Target, tRNA (guanine-N(7)-)-methyltransferase from Verrucomicrobiota: MINPAFIPDDFFKVLAPSDIFGADGPFEVDLGCGDGGFLLQMAAHYPERRFLGIERLLGRVRGVCSRAAVRGLDNVKVFRVESRYFLEWMMQPGCISRLHYLCPDPWPKERHHKNRLVQEDFLPVLHRSLSDGGEFLFKTDHEGYFLWVLDHVARSGLFSRASWDEDEFFYPRTDFQLQWEAMRKPIYRARFIKLQKV

Starting minibinder: DDELDEEERKRLYKQLMSMIEKLLKAAKEEGNEEDYKIVKQMEKRLLESGFDPPIMKRIESLLDDTHDAIQKEIDDDDDDDDDDD

Structure prediction before any mutation:
Amino acid sequence: MINPAFIPDDFFKVLAPSDIFGADGPFEVDLGCGDGGFLLQMAAHYPERRFLGIERLLGRVRGVCSRAAVRGLDNVKVFRVESRYFLEWMMQPGCISRLHYLCPDPWPKERHHKNRLVQEDFLPVLHRSLSDGGEFLFKTDHEGYFLWVLDHVARSGLFSRASWDEDEFFYPRTDFQLQWEAMRKPIYRARFIKLQKV
Amino acid sequence: DDELDEEERKRLYKQLMSMIEKLLKAAKEEGNEEDYKIVKQMEKRLLESGFDPPIMKRIESLLDDTHDAIQKEIDDDDDDDDDDD
């Protein structure tokens, strides 16, 4: 039986794709995969791609693993770890073809802005982790955080912004997004492409 | 690299050992075997750390995260958007 839960033997180890999936090659990451709704739909739709869900809460991870097993998905792994720690300390450079960061906690209070993942010192970490031509796809319900991300990414010089028409490729809406949009409230989105260092 | 003097290193080490003790107890009470193993791994790394500040600060990051995750699993009724505690 394939177990989608990935458990490293050492949280100080730098992981290659083969350590996670048993084979080399790039994979996609869903940072904060929650109940796995987006992650598992992507994995089912793209069986030739490999997907890693990052989620910290034990109950959520167990639920995603159970749902993946029920669906018979063999191209998904779930790693229970904090997102910044994973990318900064555990990920071999250049392995992630697409990183998805969907509707994270916006930390709207100014005293909490330090808790936002997208910071000046995070963007080089993200850039390093992405493969050549790799992409960072971001959605949020919070305009302030959206503008924050646009500003920080632009000032980094590490990414170019690509167009993203929402239905141009299969990209399922989360349950949160569907409910939010049913209330006629917007979801802000941006797609960024890793620039090569010259 | 060595931004902490010797007394600061000892203080951080003792703080981390105290956090480990509390987190092992909390994870055990919740039946959270996975976080228990993570904290036991951090205990081993701390004992082997040689009081090295980069290693200890990395351990601190994992322990703080584990504390936050265990608290959310306990379901304290309020979320993070209302206050600082």

Every structure and every effect on binding described here comes from computational prediction, and none has been measured.

## Trial 1: R58Q and S61H

Two changes in the binder's third helix, R58Q and S61H, together make predicted binding stronger. The binder's R58 lies against the target's F12, Y85 and W89, with hydrogen bonds to Y85 and the backbone of F11. The shorter, neutral Q58 gives up the backbone bond but keeps the rest. Nearby, the binder's S61 only grazes Y85, whereas H61 rests against the target's R84, Y85 and W89 and hydrogen-bonds to its E82 and W89. Histidine offers both a flat ring and polar nitrogens, a plausible match for this mixed aromatic and charged surface.

Elsewhere, the binder's Q41 and L62 gain contact with the target's F12, and its D65 comes near the like-charged target E82. A salt bridge from binder R45 to target D10 and a hydrogen bond from binder T66 to target R56 disappear. The histidine's new contacts suggest an explanation, but neither change can be credited separately. Both are carried forward, and this design becomes the reference, the best so far.

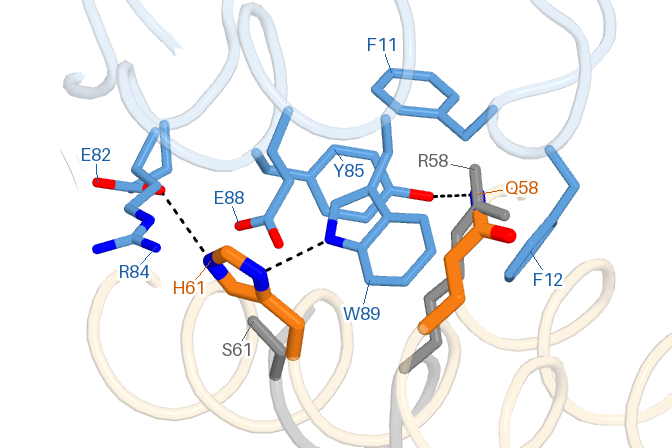
R58Q and S61H near the target's F12, E82, R84, Y85 and W89, with old side chains in gray, new ones in orange and target residues in blue. These views use one predicted model apiece and draw its polar contacts as dashes; a bond that most other predictions lack is treated as absent in the text.

## Trial 2: Q58M

With Q58M in the third helix, computed binding goes down. Methionine is close to glutamine in size and still touches the target's F12, Y85 and W89, but it does not form the hydrogen bond to Y85. The binder's Q41 and M42 also lose contact with F12, and its H61 loses the hydrogen bond to W89. Although aromatic rings surround this position, hydrophobic contact alone seems insufficient, and the polar amide may help hold the neighboring contacts in register. The reference keeps Q58.

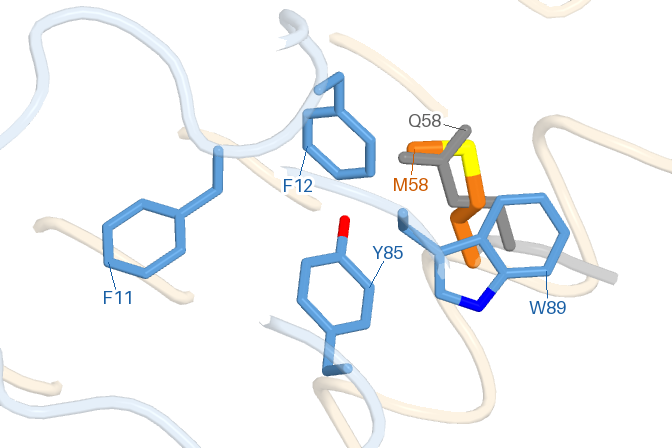
Q58M beside the target's F11, F12, Y85 and W89.

## Trial 3: L62I

L62I, one turn farther along the third helix, is predicted to weaken binding greatly. In the reference, L62 nestles among the target's F11, F12 and Y85. With isoleucine, the model finds no reliable placement for the binder, so there are no new contacts to compare. The two residues are isomers, but isoleucine branches next to the backbone and leucine one carbon farther out. The size of the loss suggests that this aromatic cluster is sensitive to shape as well as hydrophobicity. L62 stays.

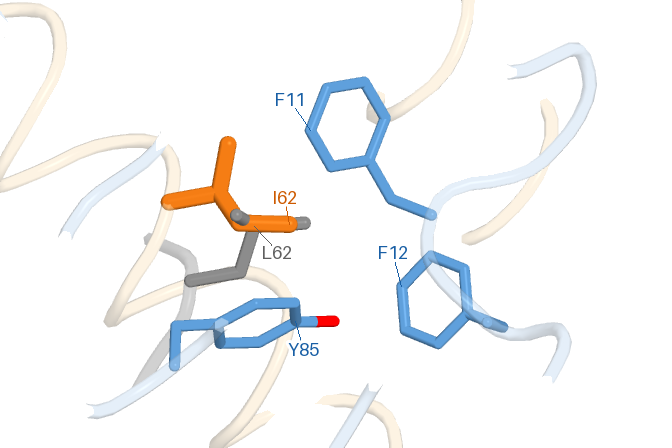
L62I with the target's F11, F12 and Y85.

## Trial 4: Q41F and I59A

The design carrying Q41F in the second helix and I59A in the third is predicted to bind worse. The binder's Q41 hydrogen-bonds to the backbone of the target's D9 and F11 and touches F12. Phenylalanine lies against D10 and F12 but cannot make those bonds. At binder position 59, alanine still reaches the target's F12, though with less hydrocarbon surface than isoleucine offers.

The binder's L62 also loses contact with F12, while its R45 regains the salt bridge to the target's D10. Lost backbone bonds, looser packing around F12, or both could explain the decline. Neither change is kept.

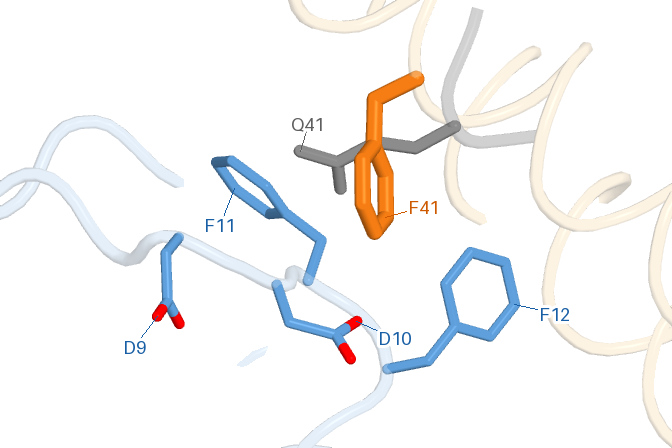
Q41F alongside the target's D9, D10, F11 and F12.

## Trial 5: Q58W and A69E

Computed binding falls sharply when Q58W and A69E are made together in the third helix. In the reference, Q58 fits against the target's F12, Y85 and W89 and hydrogen-bonds to Y85, while A69 only brushes the target's R56. The new design cannot be positioned with any confidence. Tryptophan may be too bulky for the space between the rings, and although glutamate could in principle pair with R56, nothing here shows that it does. This trial alone cannot apportion the loss, and both changes are dropped.

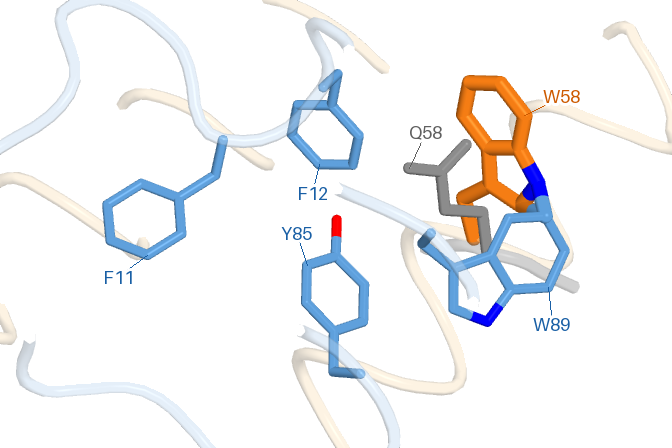
Q58W among the target's F11, F12, Y85 and W89.

## Trial 6: I20V

I20V, in the binder's first helix, is predicted to strengthen binding. Neither isoleucine nor valine makes a persistent contact with the target, so the contacts do not explain the gain. Removing a methylene group might alter how the binder's own helices settle together, but that is conjecture. V20 joins the reference.

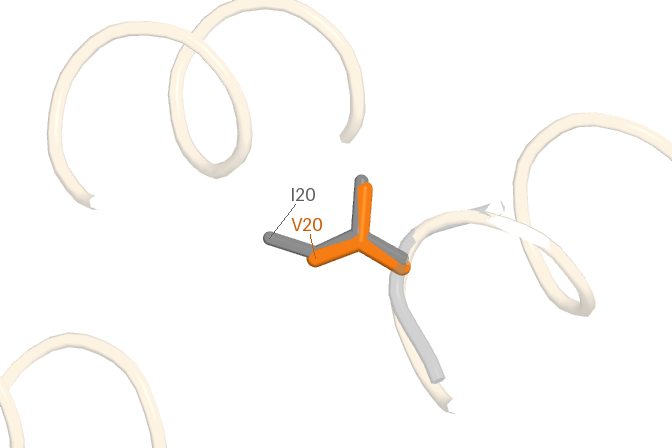
I20V, with no target residue near enough to be drawn.

## Trial 7: I38T

Predicted binding is much weaker with I38T in the second helix. The binder's I38 lies against the target's F11, and threonine still touches that ring. The only contact lost is elsewhere, where the binder's H61 no longer rests against the target's W89. Threonine keeps isoleucine's branching but is shorter and carries a hydroxyl, so it probably covers the phenylalanine less well. A contact can persist while becoming much less favorable. The reference retains I38.

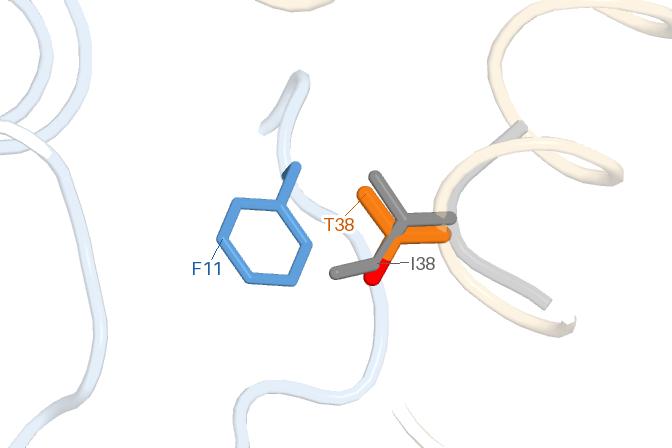
I38T next to the target's F11.

## Trial 8: Q58W

Made alone in the third helix, Q58W is predicted to be severely damaging. The glutamine's contacts with the target's F12, Y85 and W89, including the hydrogen bond to Y85, give way to a model with no dependable binding arrangement. Tryptophan is therefore enough to produce a loss like that in trial 5, and the effect of A69E remains unknown. Since the long but flexible arginine and methionine can both be placed here, the broad, rigid indole is the likely problem. The change is discarded.

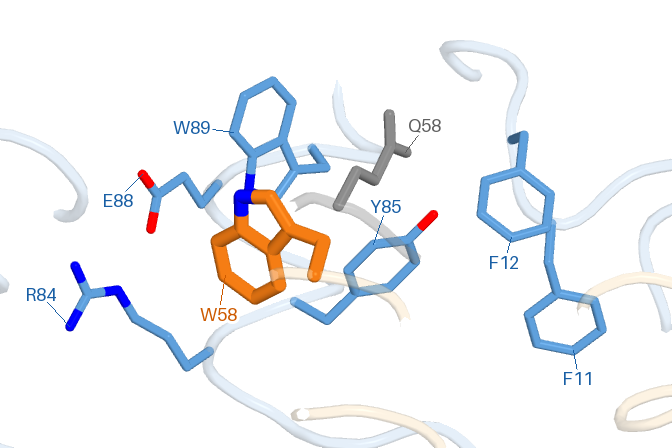
Q58W with the target's F11, F12, R84, Y85, E88 and W89.

## Trial 9: Q58H and H61I

Combining Q58H and H61I in the third helix gives a design predicted to bind far worse. In the reference, these binder positions share the target's Y85 and W89, with Q58 hydrogen-bonding to Y85 and H61 to E82 and W89. The variant has no trustworthy placement on the target. Histidine at 58 puts a rigid ring where a flexible side chain was, and isoleucine at 61 replaces a flat, polar ring with a branched hydrocarbon. Either could spoil the fit, and the reference is unchanged.

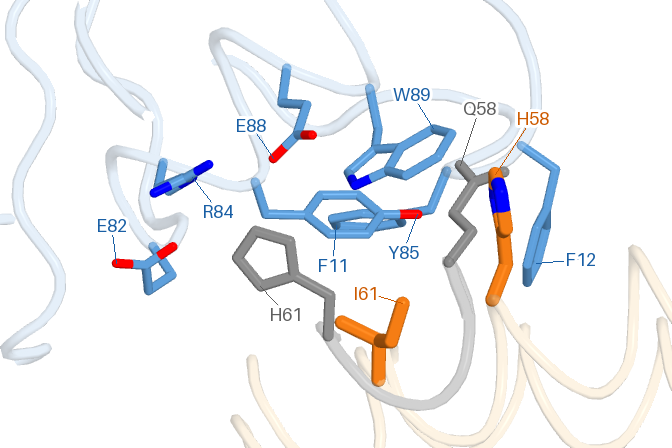
Q58H and H61I near the target's F12, E82, R84, Y85 and W89.

## Trial 10: M42A

Computed binding goes up with M42A in the second helix. Methionine touches the target's F12, and the much smaller alanine does too. Meanwhile, the binder's D35 gains a salt bridge to the target's R56, a pairing also seen in the starting design. A methyl group appears sufficient beside F12, and trimming the side chain may let the helix settle more favorably against the target. A42 is carried forward.

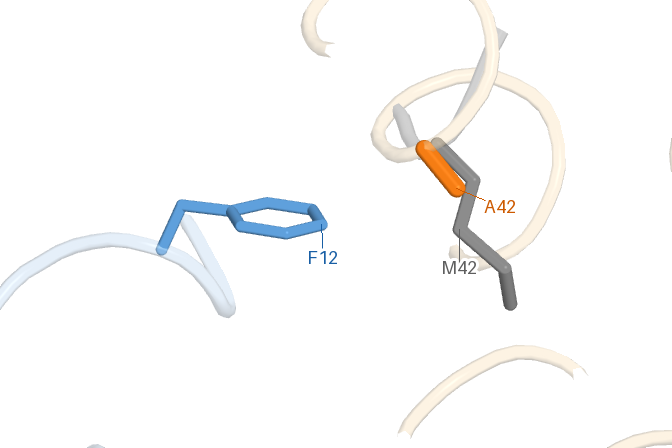
M42A beside the target's F12.

## Trial 11: P54R

P54R, near the start of the third helix, leaves predicted binding about the same. Proline only skims the target's W89, whereas arginine lies against it. Arginine often associates well with aromatic rings, but the added contact brings no clear benefit here, perhaps because restraining a flexible side chain has its own cost. The reference keeps P54.

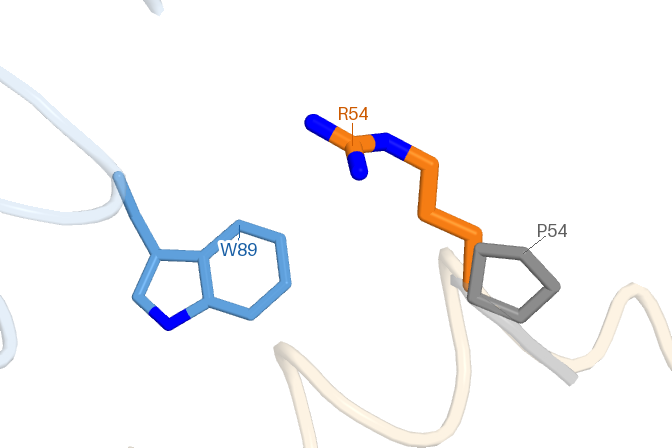
P54R next to the target's W89.

## Trial 12: I38R and H61F

The pairing of I38R in the second helix with H61F in the third is predicted to be tolerated, with little net change. Arginine preserves the contact with the target's F11, plausibly through the hydrocarbon stretch that threonine lacks. It also reaches the target's R80 and hydrogen-bonds to its backbone, at the price of bringing positive charges together. Phenylalanine at 61 lies against the target's E82, R84, Y85 and W89 without the histidine's hydrogen bonds.

Elsewhere, the binder's Q41 gains contact with the target's D10 and F12, and its D35 loses the salt bridge to R56. A flat ring may supply much of what position 61 needs, although a gain from one change could be hiding a loss from the other. Neither is adopted.

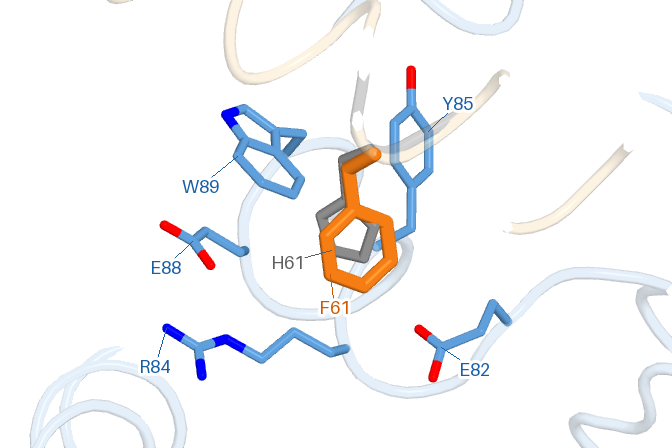
H61F against the target's E82, R84, Y85, E88 and W89.

## Trial 13: N32D

N32D, in the loop before the second helix, is predicted to be advantageous. Asparagine makes only a glancing contact with the target's R80, while aspartate forms a salt bridge to it. The two side chains are nearly identical in shape, so the added negative charge is the likely source of the gain. D32 enters the reference, joining the binder's E34 and D35 around the same arginine.

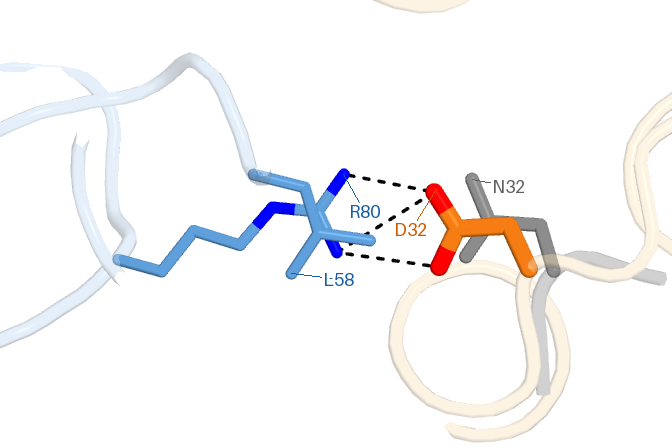
N32D near the target's L58 and R80.

## Trial 14: D35G

With D35G in the second helix, computed binding drops steeply. Aspartate forms salt bridges to the target's R56 and R80, whereas glycine loses both and retains only faint contact with R80. The binder shifts on the target, and its A69 loses contact with R56. D35 thus appears to be an anchor for which the neighboring acids cannot substitute, though glycine's tendency to destabilize helices may also contribute. The aspartate stays.

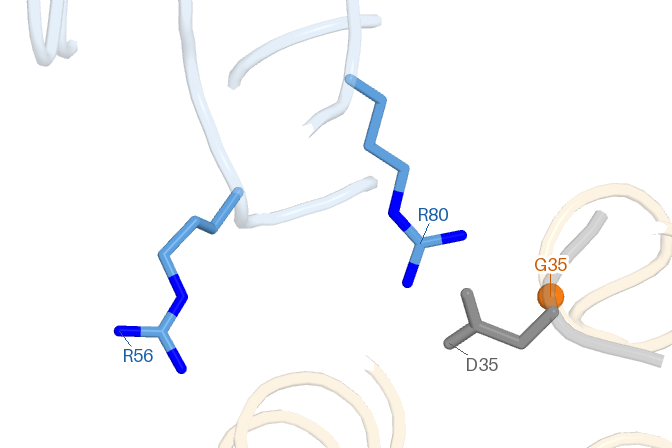
D35G with the target's R56 and R80.

## Trial 15: Q41M

Q41M, in the second helix, makes no appreciable difference to predicted binding. Glutamine's hydrogen bonds to the backbone of the target's D9 and F11 are replaced by methionine's close contact with D9, D10 and F11. Packing apparently makes up for the lost bonds, in contrast to the same substitution at binder position 58. This also suggests that the decline in trial 4 involves phenylalanine's shape or I59A, beyond the missing hydrogen bonds. Q41 is retained.

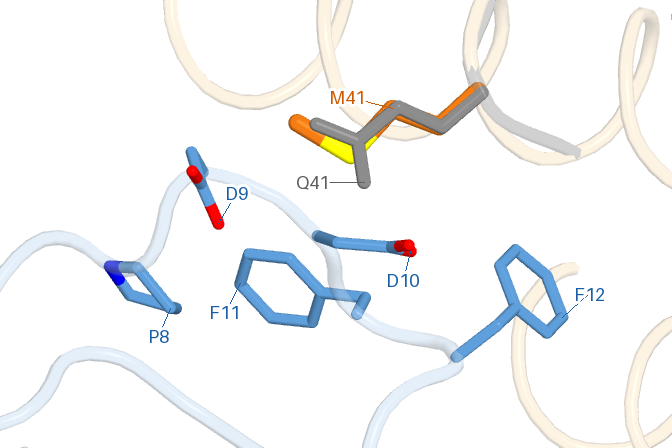
Q41M along the target's P8, D9, D10, F11 and F12.

## What the predictions favor

The best design is the reference established in trial 13, carrying I20V, N32D, M42A, R58Q and S61H. It is predicted to bind far better than the starting design, and its interface is modelled with confidence.

Final minibinder: DDELDEEERKRLYKQLMSMVEKLLKAAKEEGDEEDYKIVKQAEKRLLESGFDPPIMKQIEHLLDDTHDAIQKEIDDDDDDDDDDD

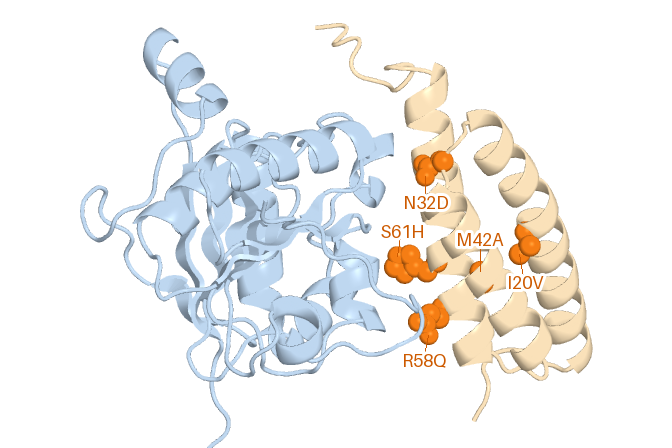
The final complex, with the target in pale blue, the binder in pale orange and side chains that differ from the start as orange spheres.

Around the target's aromatic F11, F12, Y85 and W89, the predictions favor closely fitted side chains. On the binder, that means leucine at 62, ample hydrocarbon at 38, a small residue at 42 and a flexible, polar glutamine at 58, with I59 and R45 also touching F12. Histidine at 61 extends the interface to the target's E82 and R84, and phenylalanine there is tolerated in combination with I38R. Position 41 accepts glutamine or methionine, while valine is favored at 20 for reasons the contacts leave open.

At the target's R56 and R80, the predictions favor acidic partners. The binder's D35 bridges both, D32 and E34 pair with R80, and D65 pairs with R56. The changes to avoid are tryptophan or methionine at binder position 58, isoleucine at 62, threonine at 38 and glycine at 35, along with the combinations Q41F with I59A and Q58H with H61I.